A nanobody against the Clp protease adapter ClpS

The surface of ClpS covered by this nanobody consisted mainly of two helices and the loop leading into the first, a mixture of hydrophobic, polar and charged groups. The target, the ATP-dependent Clp protease adapter protein from Verrucomicrobiota, had the sequence: MAVAQLTSPEVVKEESVEDKVKEAFDQLWGVIVWNDPINLMSYVVYVFQRVLKMSKQDATRHMLEVHNKGKSMVAKETKEKAELLVHQLQGFGLQATMEKT

The 124-residue nanobody began as: EVQLVESGGGVVQPGGSLRLSCAASGFTISDAIMYWYRQAAGIERELIASIDDDGSTWYADSVKGRFTISRDNSENTMYLQMNSLRAEDTGLYYCVKVDDDDGPLFGFDINIHWGQGTLVTVSS

The predicted pose of the binder on its target:
């Protein structure tokens, strides 16, 4: 007995540039570093430079945001890259999470 | 003793320009990363610009293209040139220095120095 192949009509939608930009933006995840009572400012700056490849200026700016506002979004990446960065930041002893942007 | 004294604030119409100054003493401004913050009424302080010891600059999206941070090392003074001013730029503007000495991530600003601020009012 041959199995009938059911082929649904597949409408090929041409997404607008605006739609593609929106979808890409919706798929990005923010990597958040939180304030903590353990680490020194210089260590946090070092970790940001090493893990996130920030300049000293950028790392210090984000460290100050963590200090002053309790958290900083230090990266926006695809889900898989954000998971890697969170894991690496946590491995250095920072409080890191991710959230959909 | 680190001291930061802002000046140059005032009342200006939308579309106008102002130049803020931050006279520094107690340290060499070219050896530090320097910052401009602003605070509008009812809003948290916003970091708007910084200049690194190598002269590299950073700007918040809200001011990029309109504001320019610079410094004059011979006068030990940092500047903020503000062009195309808008009503939402109204606020108290602070210059900020972070000490070379280390400090805890959590806690008081034991290694962060704030000026007194200079008021910018953008109104018709």
């Amino acid at each position: 007995m041959a199995v009938a192949q059911l082929t649904s009509p597949e409408v090929v939608k041409e997404e607008s540039v605006e739609d593609k930009v929106k979808e890409a933006f919706d798929q990005l995840w923010g990597v958040i570093v939180w304030n903590d009572p353990i680490n020194l400012m210089s260590y946090v700056v070092y970790v940001f430079q090493r893990v996130l490849k920030m300049s000293k200026q950028d790392a210090t700016r984000h460290m100050l945001e963590v200090h002053n506002k309790g958290k900083s979004m230090v990266a926006k990446e695809t889900k898989e890259k954000a998971e890697l960065l969170v894991h690496q930041l946590q491995g250095f002893g920072l409080q890191a999470t991710m959230e959909k942007t | 003793e680190v001291q930061l004294v802002e000046s140059g604030g005032g009342v200006v119409q939308p579309g106008g320009s102002l130049r803020l100054s931050c006279a520094a003493s107690g340290f060499t401004i070219s050896d530090a990363i320097m910052y401009w913050y602003r605070q509008a009424a009812g809003i948290e302080r916003e970091l708007i610009a910084s200049i690194d010891d190598d002269g590299s600059t950073w700007y918040a999206d809200s001011v990029k293209g309109r504001f320019t941070i610079s410094r004059d090392n011979s006068e030990n003074t940092m500047y903020l040139q503000m062009n195309s001013l808008r009503a939402e730029d109204t606020g108290l503007y602070y210059c900020v220095k972070v000490d070379d000495d280390d400090g805890p991530l959590f806690g008081f600003d034991i290694n962060i120095h704030w000026g007194q601020g200079t008021l910018v009012t953008v109104s018709s």

All structures and outcomes here are computed predictions, plausible but untested by experiment. Residues are numbered sequentially along each chain, not by an antibody scheme. Every edit was made in the binder, and each design was compared with its parent, the best design up to that point.

The first edit, G107→D, replaced a CDR3 glycine that grazed target H67. With it, the complex was predicted to be less stable. No reliable binding mode emerged, so contacts could not explain the loss.

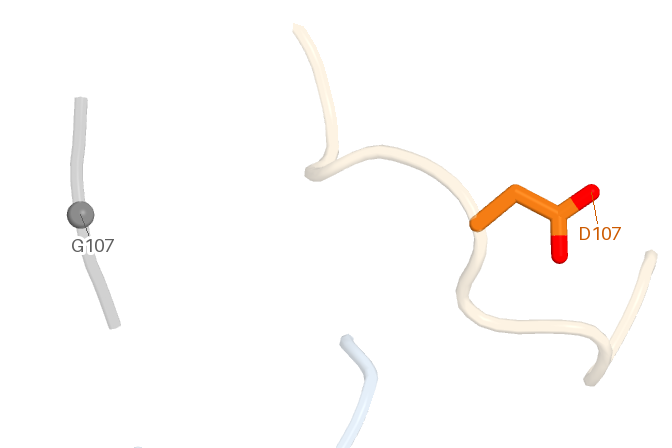
G107→D overlaid on the parent's pose, with the old residue gray and the new orange; target residues, blue in close-ups, are too distant to appear here. Only one of the repeated predictions is pictured each time, with dashes for its possible hydrogen bonds; the text follows the consensus of the predictions, so the two can differ.

G107→R put a long, positive side chain at the same spot beside target H67. Predicted affinity fell sharply, and the binder could not be placed with confidence. Since both charges fared poorly, the sign of the charge was probably not the cause.

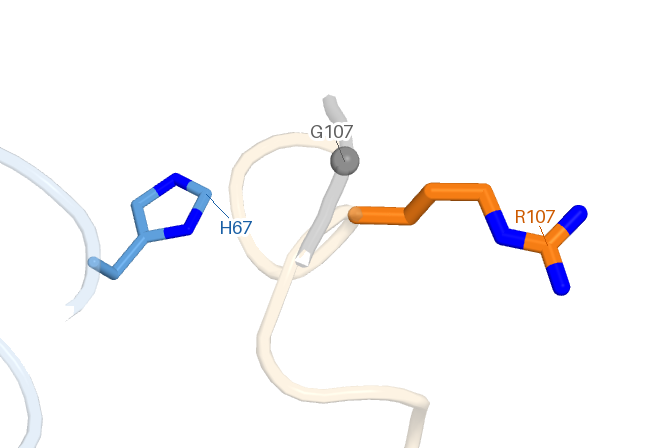
G107→R, with target H67.

W58→D + G103→Y changed a CDR2 tryptophan lying against target R61 and a CDR3 glycine whose backbone hydrogen-bonded to that of target M41. This variant was modelled as a far weaker binder, with no dependable placement. Either losing the aromatic face against arginine or crowding the backbone contact could have been responsible.

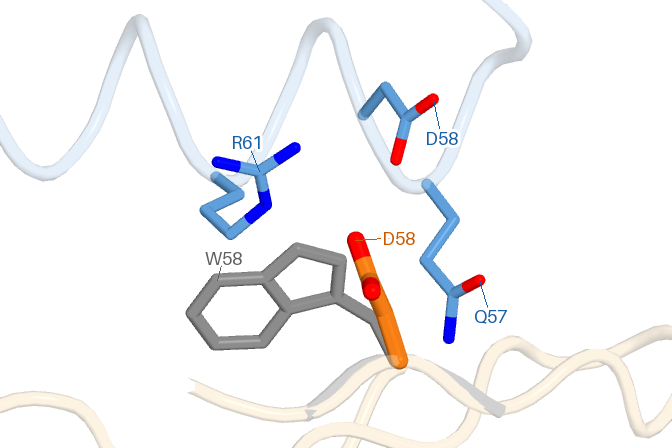
W58→D overlaid on the parent's pose, with target Q57, D58 and R61.

G107→T gave the glycine near target H67 a neutral, branched side chain. In the model, this made the binder less sticky and left its position uncertain. Charge was evidently not needed for a loss, which suggested that glycine's small size or flexibility mattered.

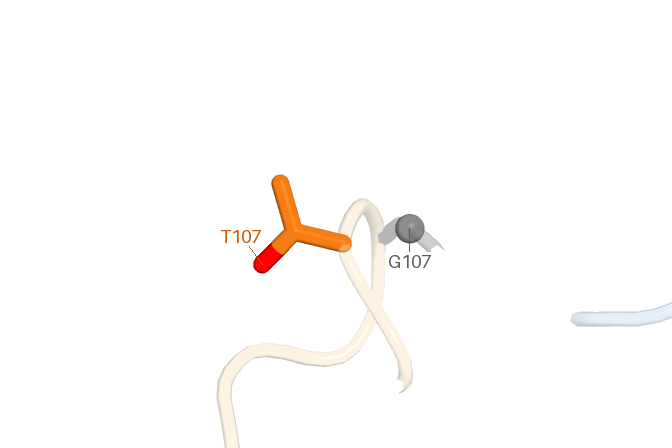
G107→T, with no target residue close enough to draw.

G107→S + D109→I altered that glycine and a CDR3 aspartate hydrogen-bonded to target H67. The result was a much weaker predicted hit, without a trustworthy pose. An isoleucine side chain cannot hydrogen-bond, but its effect could not be separated from serine's.

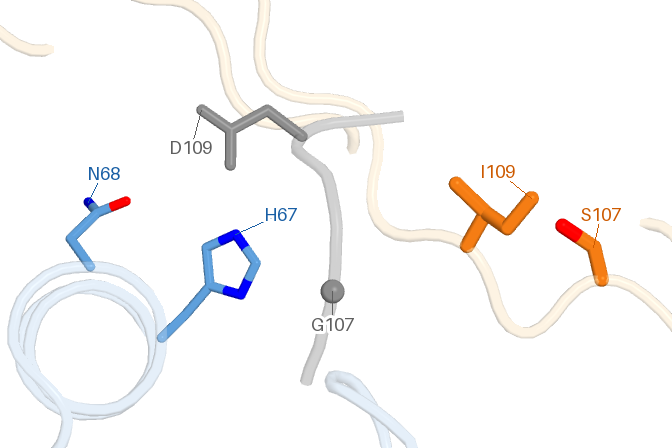
G107→S + D109→I overlaid on the parent's pose, with target H67 and N68.

In I51→Y + D102→M, the CDR2 isoleucine had only brushed target Q57. The CDR3 aspartate had rested on target L40 and S42, hydrogen-bonding to the S42 side chain and the backbone of M41 and S42. The pair seemed to diminish computed affinity greatly, and no clear pose emerged. Aspartate suits the exposed amides at the start of a helix, so its removal may have contributed.

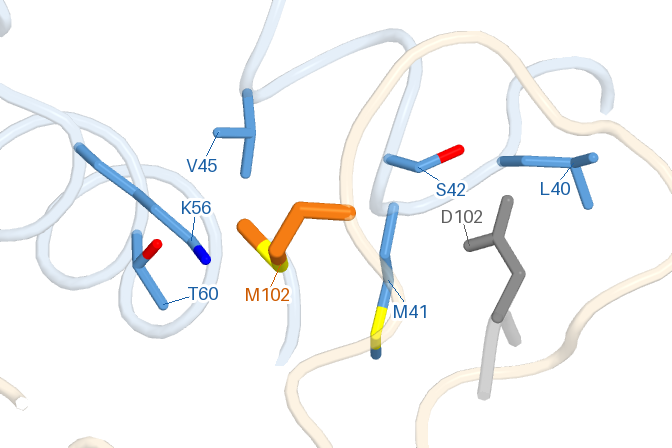
D102→M overlaid on the parent's pose, with target L40, M41, S42, V45, K56 and T60.

P104→V replaced a CDR3 proline in light contact with target N39, L40, M41 and H67. With valine, the complex was expected to be less stable. Yet valine met target P37, binder F106 gained hydrogen bonds to target N35 and D36, and binder D109 settled against H67. Proline's rigidity was perhaps worth more than these additions.

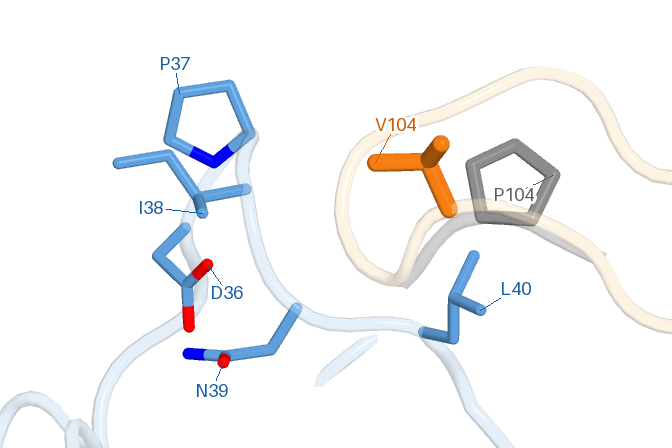
P104→V, with target D36, P37, I38, N39 and L40.

N111→G removed a CDR3 side chain that leaned on target M41. Predicted affinity rose sharply, and this design became the parent. Glycine made no lasting target contact, but binder Y37 gained a hydrogen bond to target N68. Removing a polar amide from beside a hydrophobic methionine, or freeing the backbone, may have let the binder seat better.

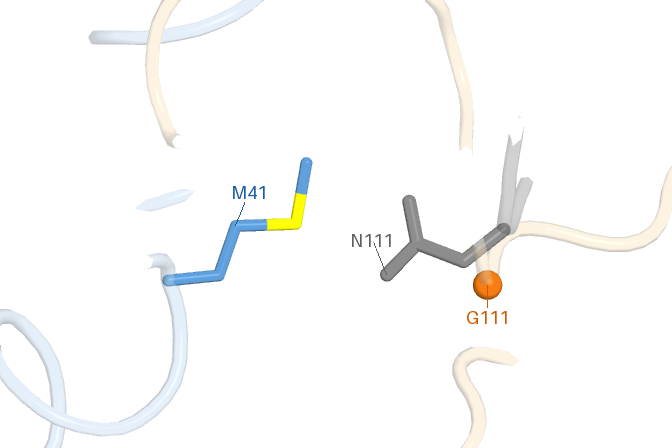
N111→G, with target M41.

G107→S, now alone, again replaced the glycine that skimmed target H67. Set against the new parent, it was a far weaker binder in the prediction. Serine still only skimmed H67, and binder F106 gained contact with target D36, but binder D102 lost its hydrogen bond to the M41 backbone. Even a small side chain here apparently disturbed the loop several residues away.

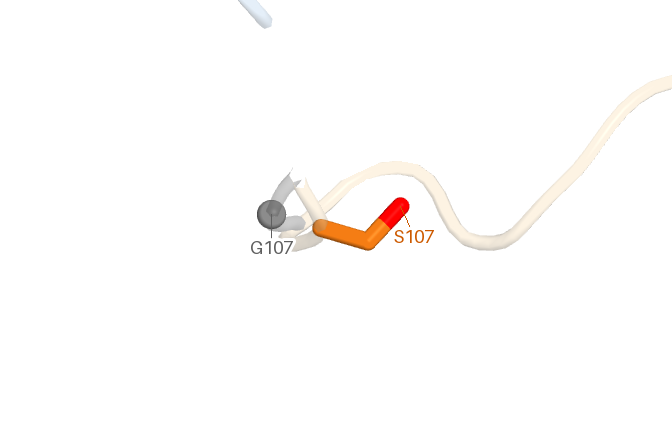
G107→S, with no target residue within drawing range.

L105→P changed a CDR3 leucine nestled among target N35, V44, M63 and V66, its backbone hydrogen-bonded to N39 and H67. The edit rendered the modelled binder much less sticky. Proline held no steady contact and the binder shifted: its D109 and I110 reached target L40 and S42, while D102 lost its bonds to the target backbone. Proline lacks both leucine's reach and a backbone NH, which probably undid the anchorage.

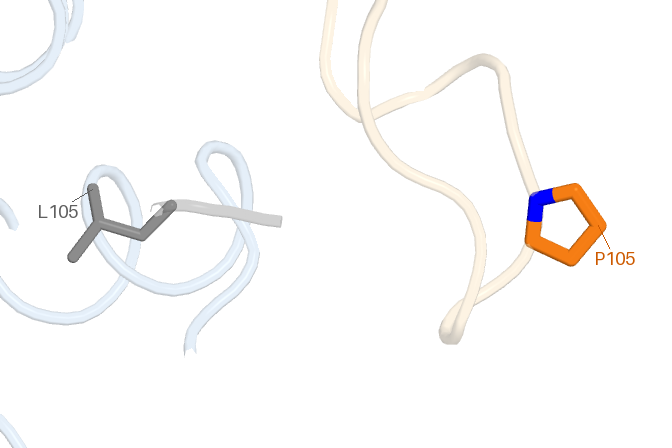
L105→P, with the parent overlaid on the new pose and no target residue close enough to draw.

F108→T exchanged a CDR3 phenylalanine that scarcely met target M41 and H67. It was a comparable predicted hit and was not carried forward. The threonine backbone hydrogen-bonded to H67, and binder F106 touched target D36. The ring at 108 appeared dispensable.

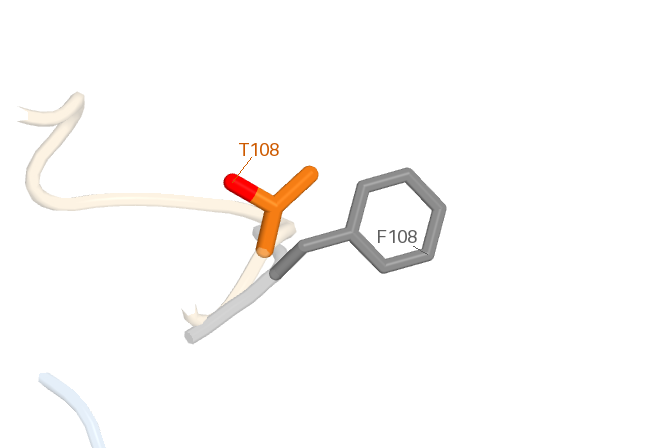
F108→T, with no target residue near enough to show.

V98→I enlarged a CDR3 valine resting on target L64. This seemed to diminish computed affinity. Isoleucine kept that contact, but binder I112 lost L64 and binder I33 lost target Q57, suggesting that the extra bulk displaced its neighbours.

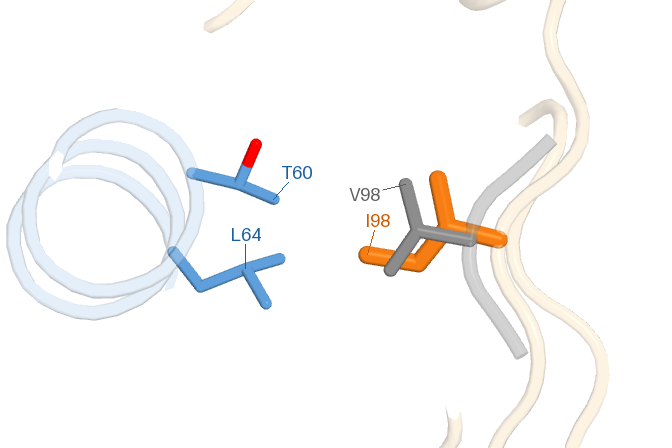
V98→I, with target T60 and L64.

D100→Q neutralized a CDR3 aspartate that formed a salt bridge with target K56 in the parent. With glutamine, the complex was predicted to be less stable. The new side chain only grazed the lysine, and the lost charge pairing was the likely cost.

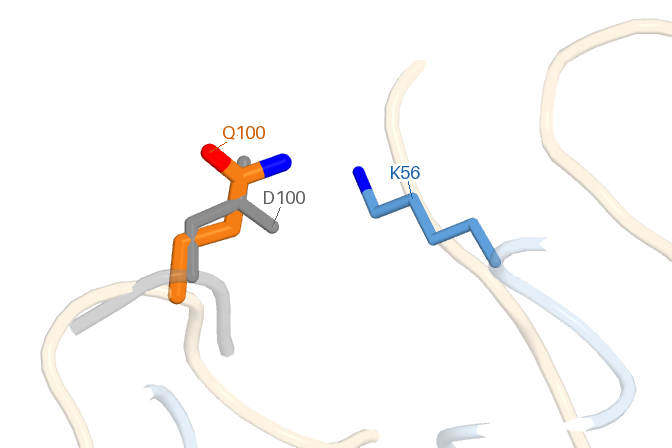
D100→Q, with target K56.

L105→H replaced the leucine lodged among target N35, V44, M63 and V66. Expected affinity dropped steeply, and no reliable pose remained. A polar, flat ring presumably suited this largely hydrophobic pocket poorly.

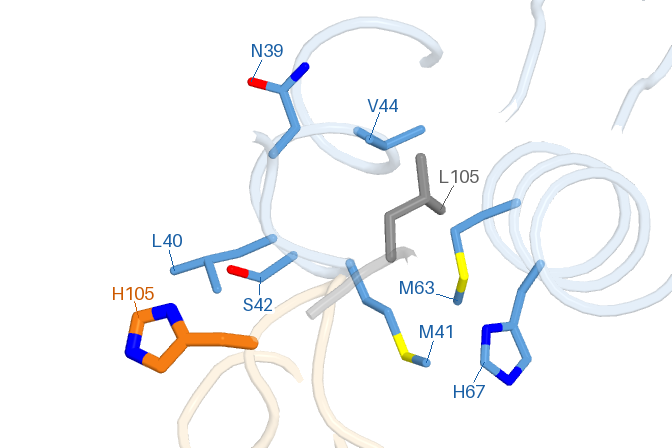
L105→H overlaid on the parent's pose, with target residues including N39, V44, M63 and H67.

Y35→F + D102→Y removed the hydroxyl from a CDR1 tyrosine lying on target T60 and L64, and replaced the aspartate bonded to target M41 and S42. The variant was a stronger predicted binder and became the parent. F35 kept the same contacts, while Y102 traded aspartate's hydrogen bonds for one to T60 and spread across target M41, S42, V45, T60 and M63. Better hydrophobic burial may have helped, though neither edit could be credited alone.

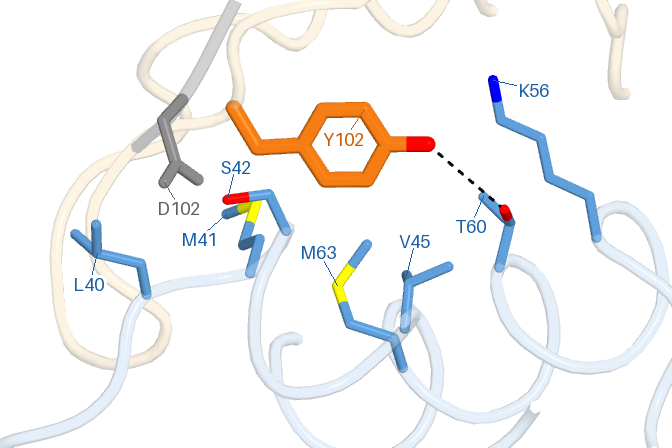
D102→Y, with target L40, M41, S42, V45, K56, T60 and M63.

L105→P + G107→S changed both the pocket leucine and the glycine next to target H67. In the model, the binder became far less sticky. Proline lay on target L40 instead of in the pocket, and serine hydrogen-bonded to the backbone of target D36. Binder P104 and F106 took over the backbone bonds to M41 and N39, as though the loop had slipped by one residue.

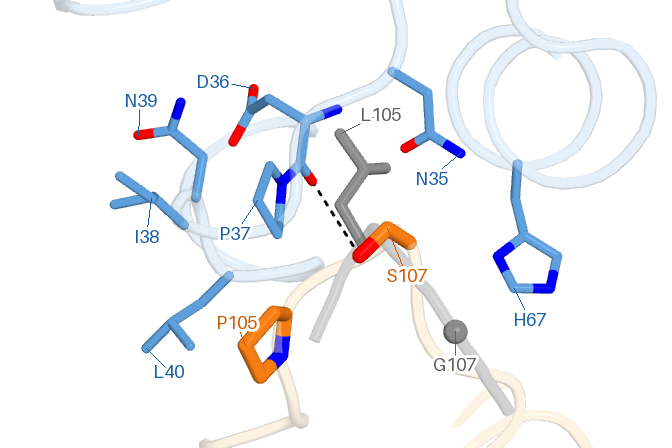
L105→P + G107→S, with target N35 through L40 and H67.

Y102→Q replaced the tyrosine that stretched from target M41 and S42 to T60 and M63. This gave a stronger predicted hit, which became the parent. Glutamine touched less of the target, lying against M41 and hydrogen-bonding to the S42 backbone. Restoring a polar partner at the start of that helix may have outweighed the ring's broader packing.

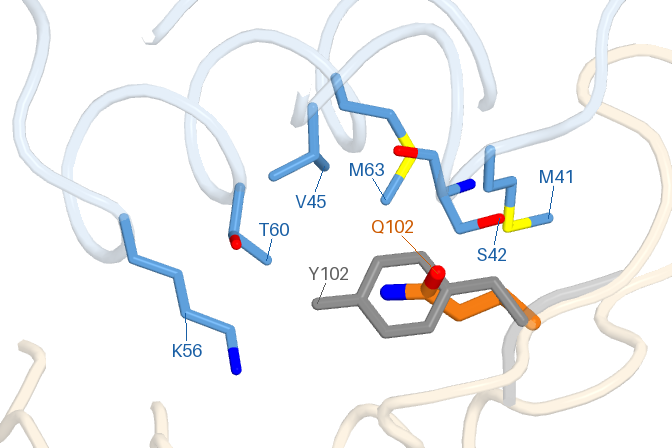
Y102→Q, with target M41, S42, V45, K56, T60 and M63.

P104→V was tried again in this parent, where the proline rested on target L40. It appeared to reduce computed affinity greatly. Valine made only glancing contacts, binder Q102 lost its hold on target M41 and S42, and binder D100 moved onto those residues, abandoning K56. As before, proline probably served to hold the loop's shape.

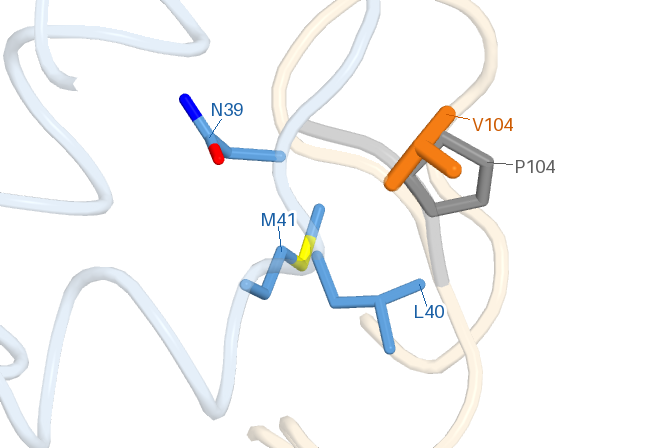
P104→V, with target N39, L40 and M41.

D100→S shortened and neutralized the aspartate paired with target K56. With serine, the complex was expected to be less stable. The salt bridge vanished and serine merely brushed target S42, which, like the glutamine result, pointed to the value of the charge.

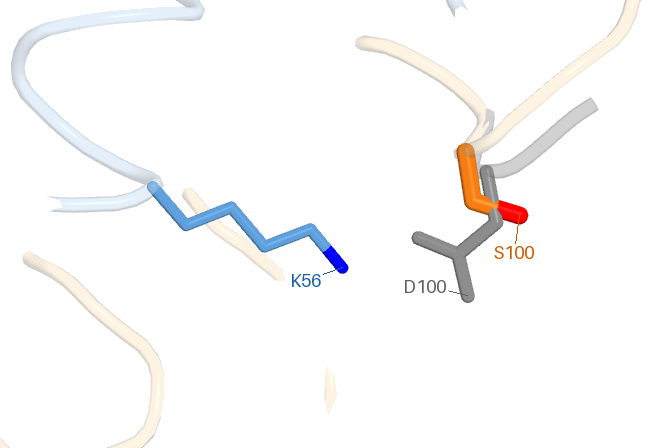
D100→S, with target K56.

The best design overall carried Y35→F + D102→Q + N111→G. It had a confidently modelled interface and was predicted to bind far better than the starting nanobody. Its sequence was: EVQLVESGGGVVQPGGSLRLSCAASGFTISDAIMFWYRQAAGIERELIASIDDDGSTWYADSVKGRFTISRDNSENTMYLQMNSLRAEDTGLYYCVKVDDDQGPLFGFDIGIHWGQGTLVTVSS

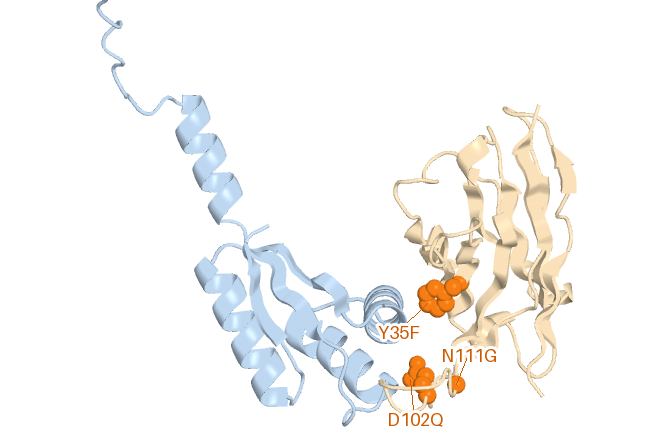
The whole final complex, with the target pale blue, the binder pale orange and the side chains that differ from the start as orange spheres.

The predictions favored a binder whose CDR3 set an aliphatic side chain, L105, among target V44, M63 and V66, and paired its backbone with target N39 and M41. They favored proline at binder position 104 and glycine at 107 and 111, probably for loop shape, and a negative charge at 100 facing target K56. At 102, glutamine bonded to the target backbone was preferred to tyrosine, although it was never compared directly with aspartate. Over target T60 and L64, the best design placed an aromatic ring at 35 and a compact valine at 98. It also retained CDR2 hydrogen bonds to target Q57, W58 against target R61 and D109 bonded to target H67, none of them tested in isolation.

The changes to avoid, by these predictions, were proline or a polar ring at 105, a side chain at 107, valine at 104, extra bulk at 98 and loss of the charge at 100. Added contacts alone were a poor guide, since several designs gained them and still fell behind their parents.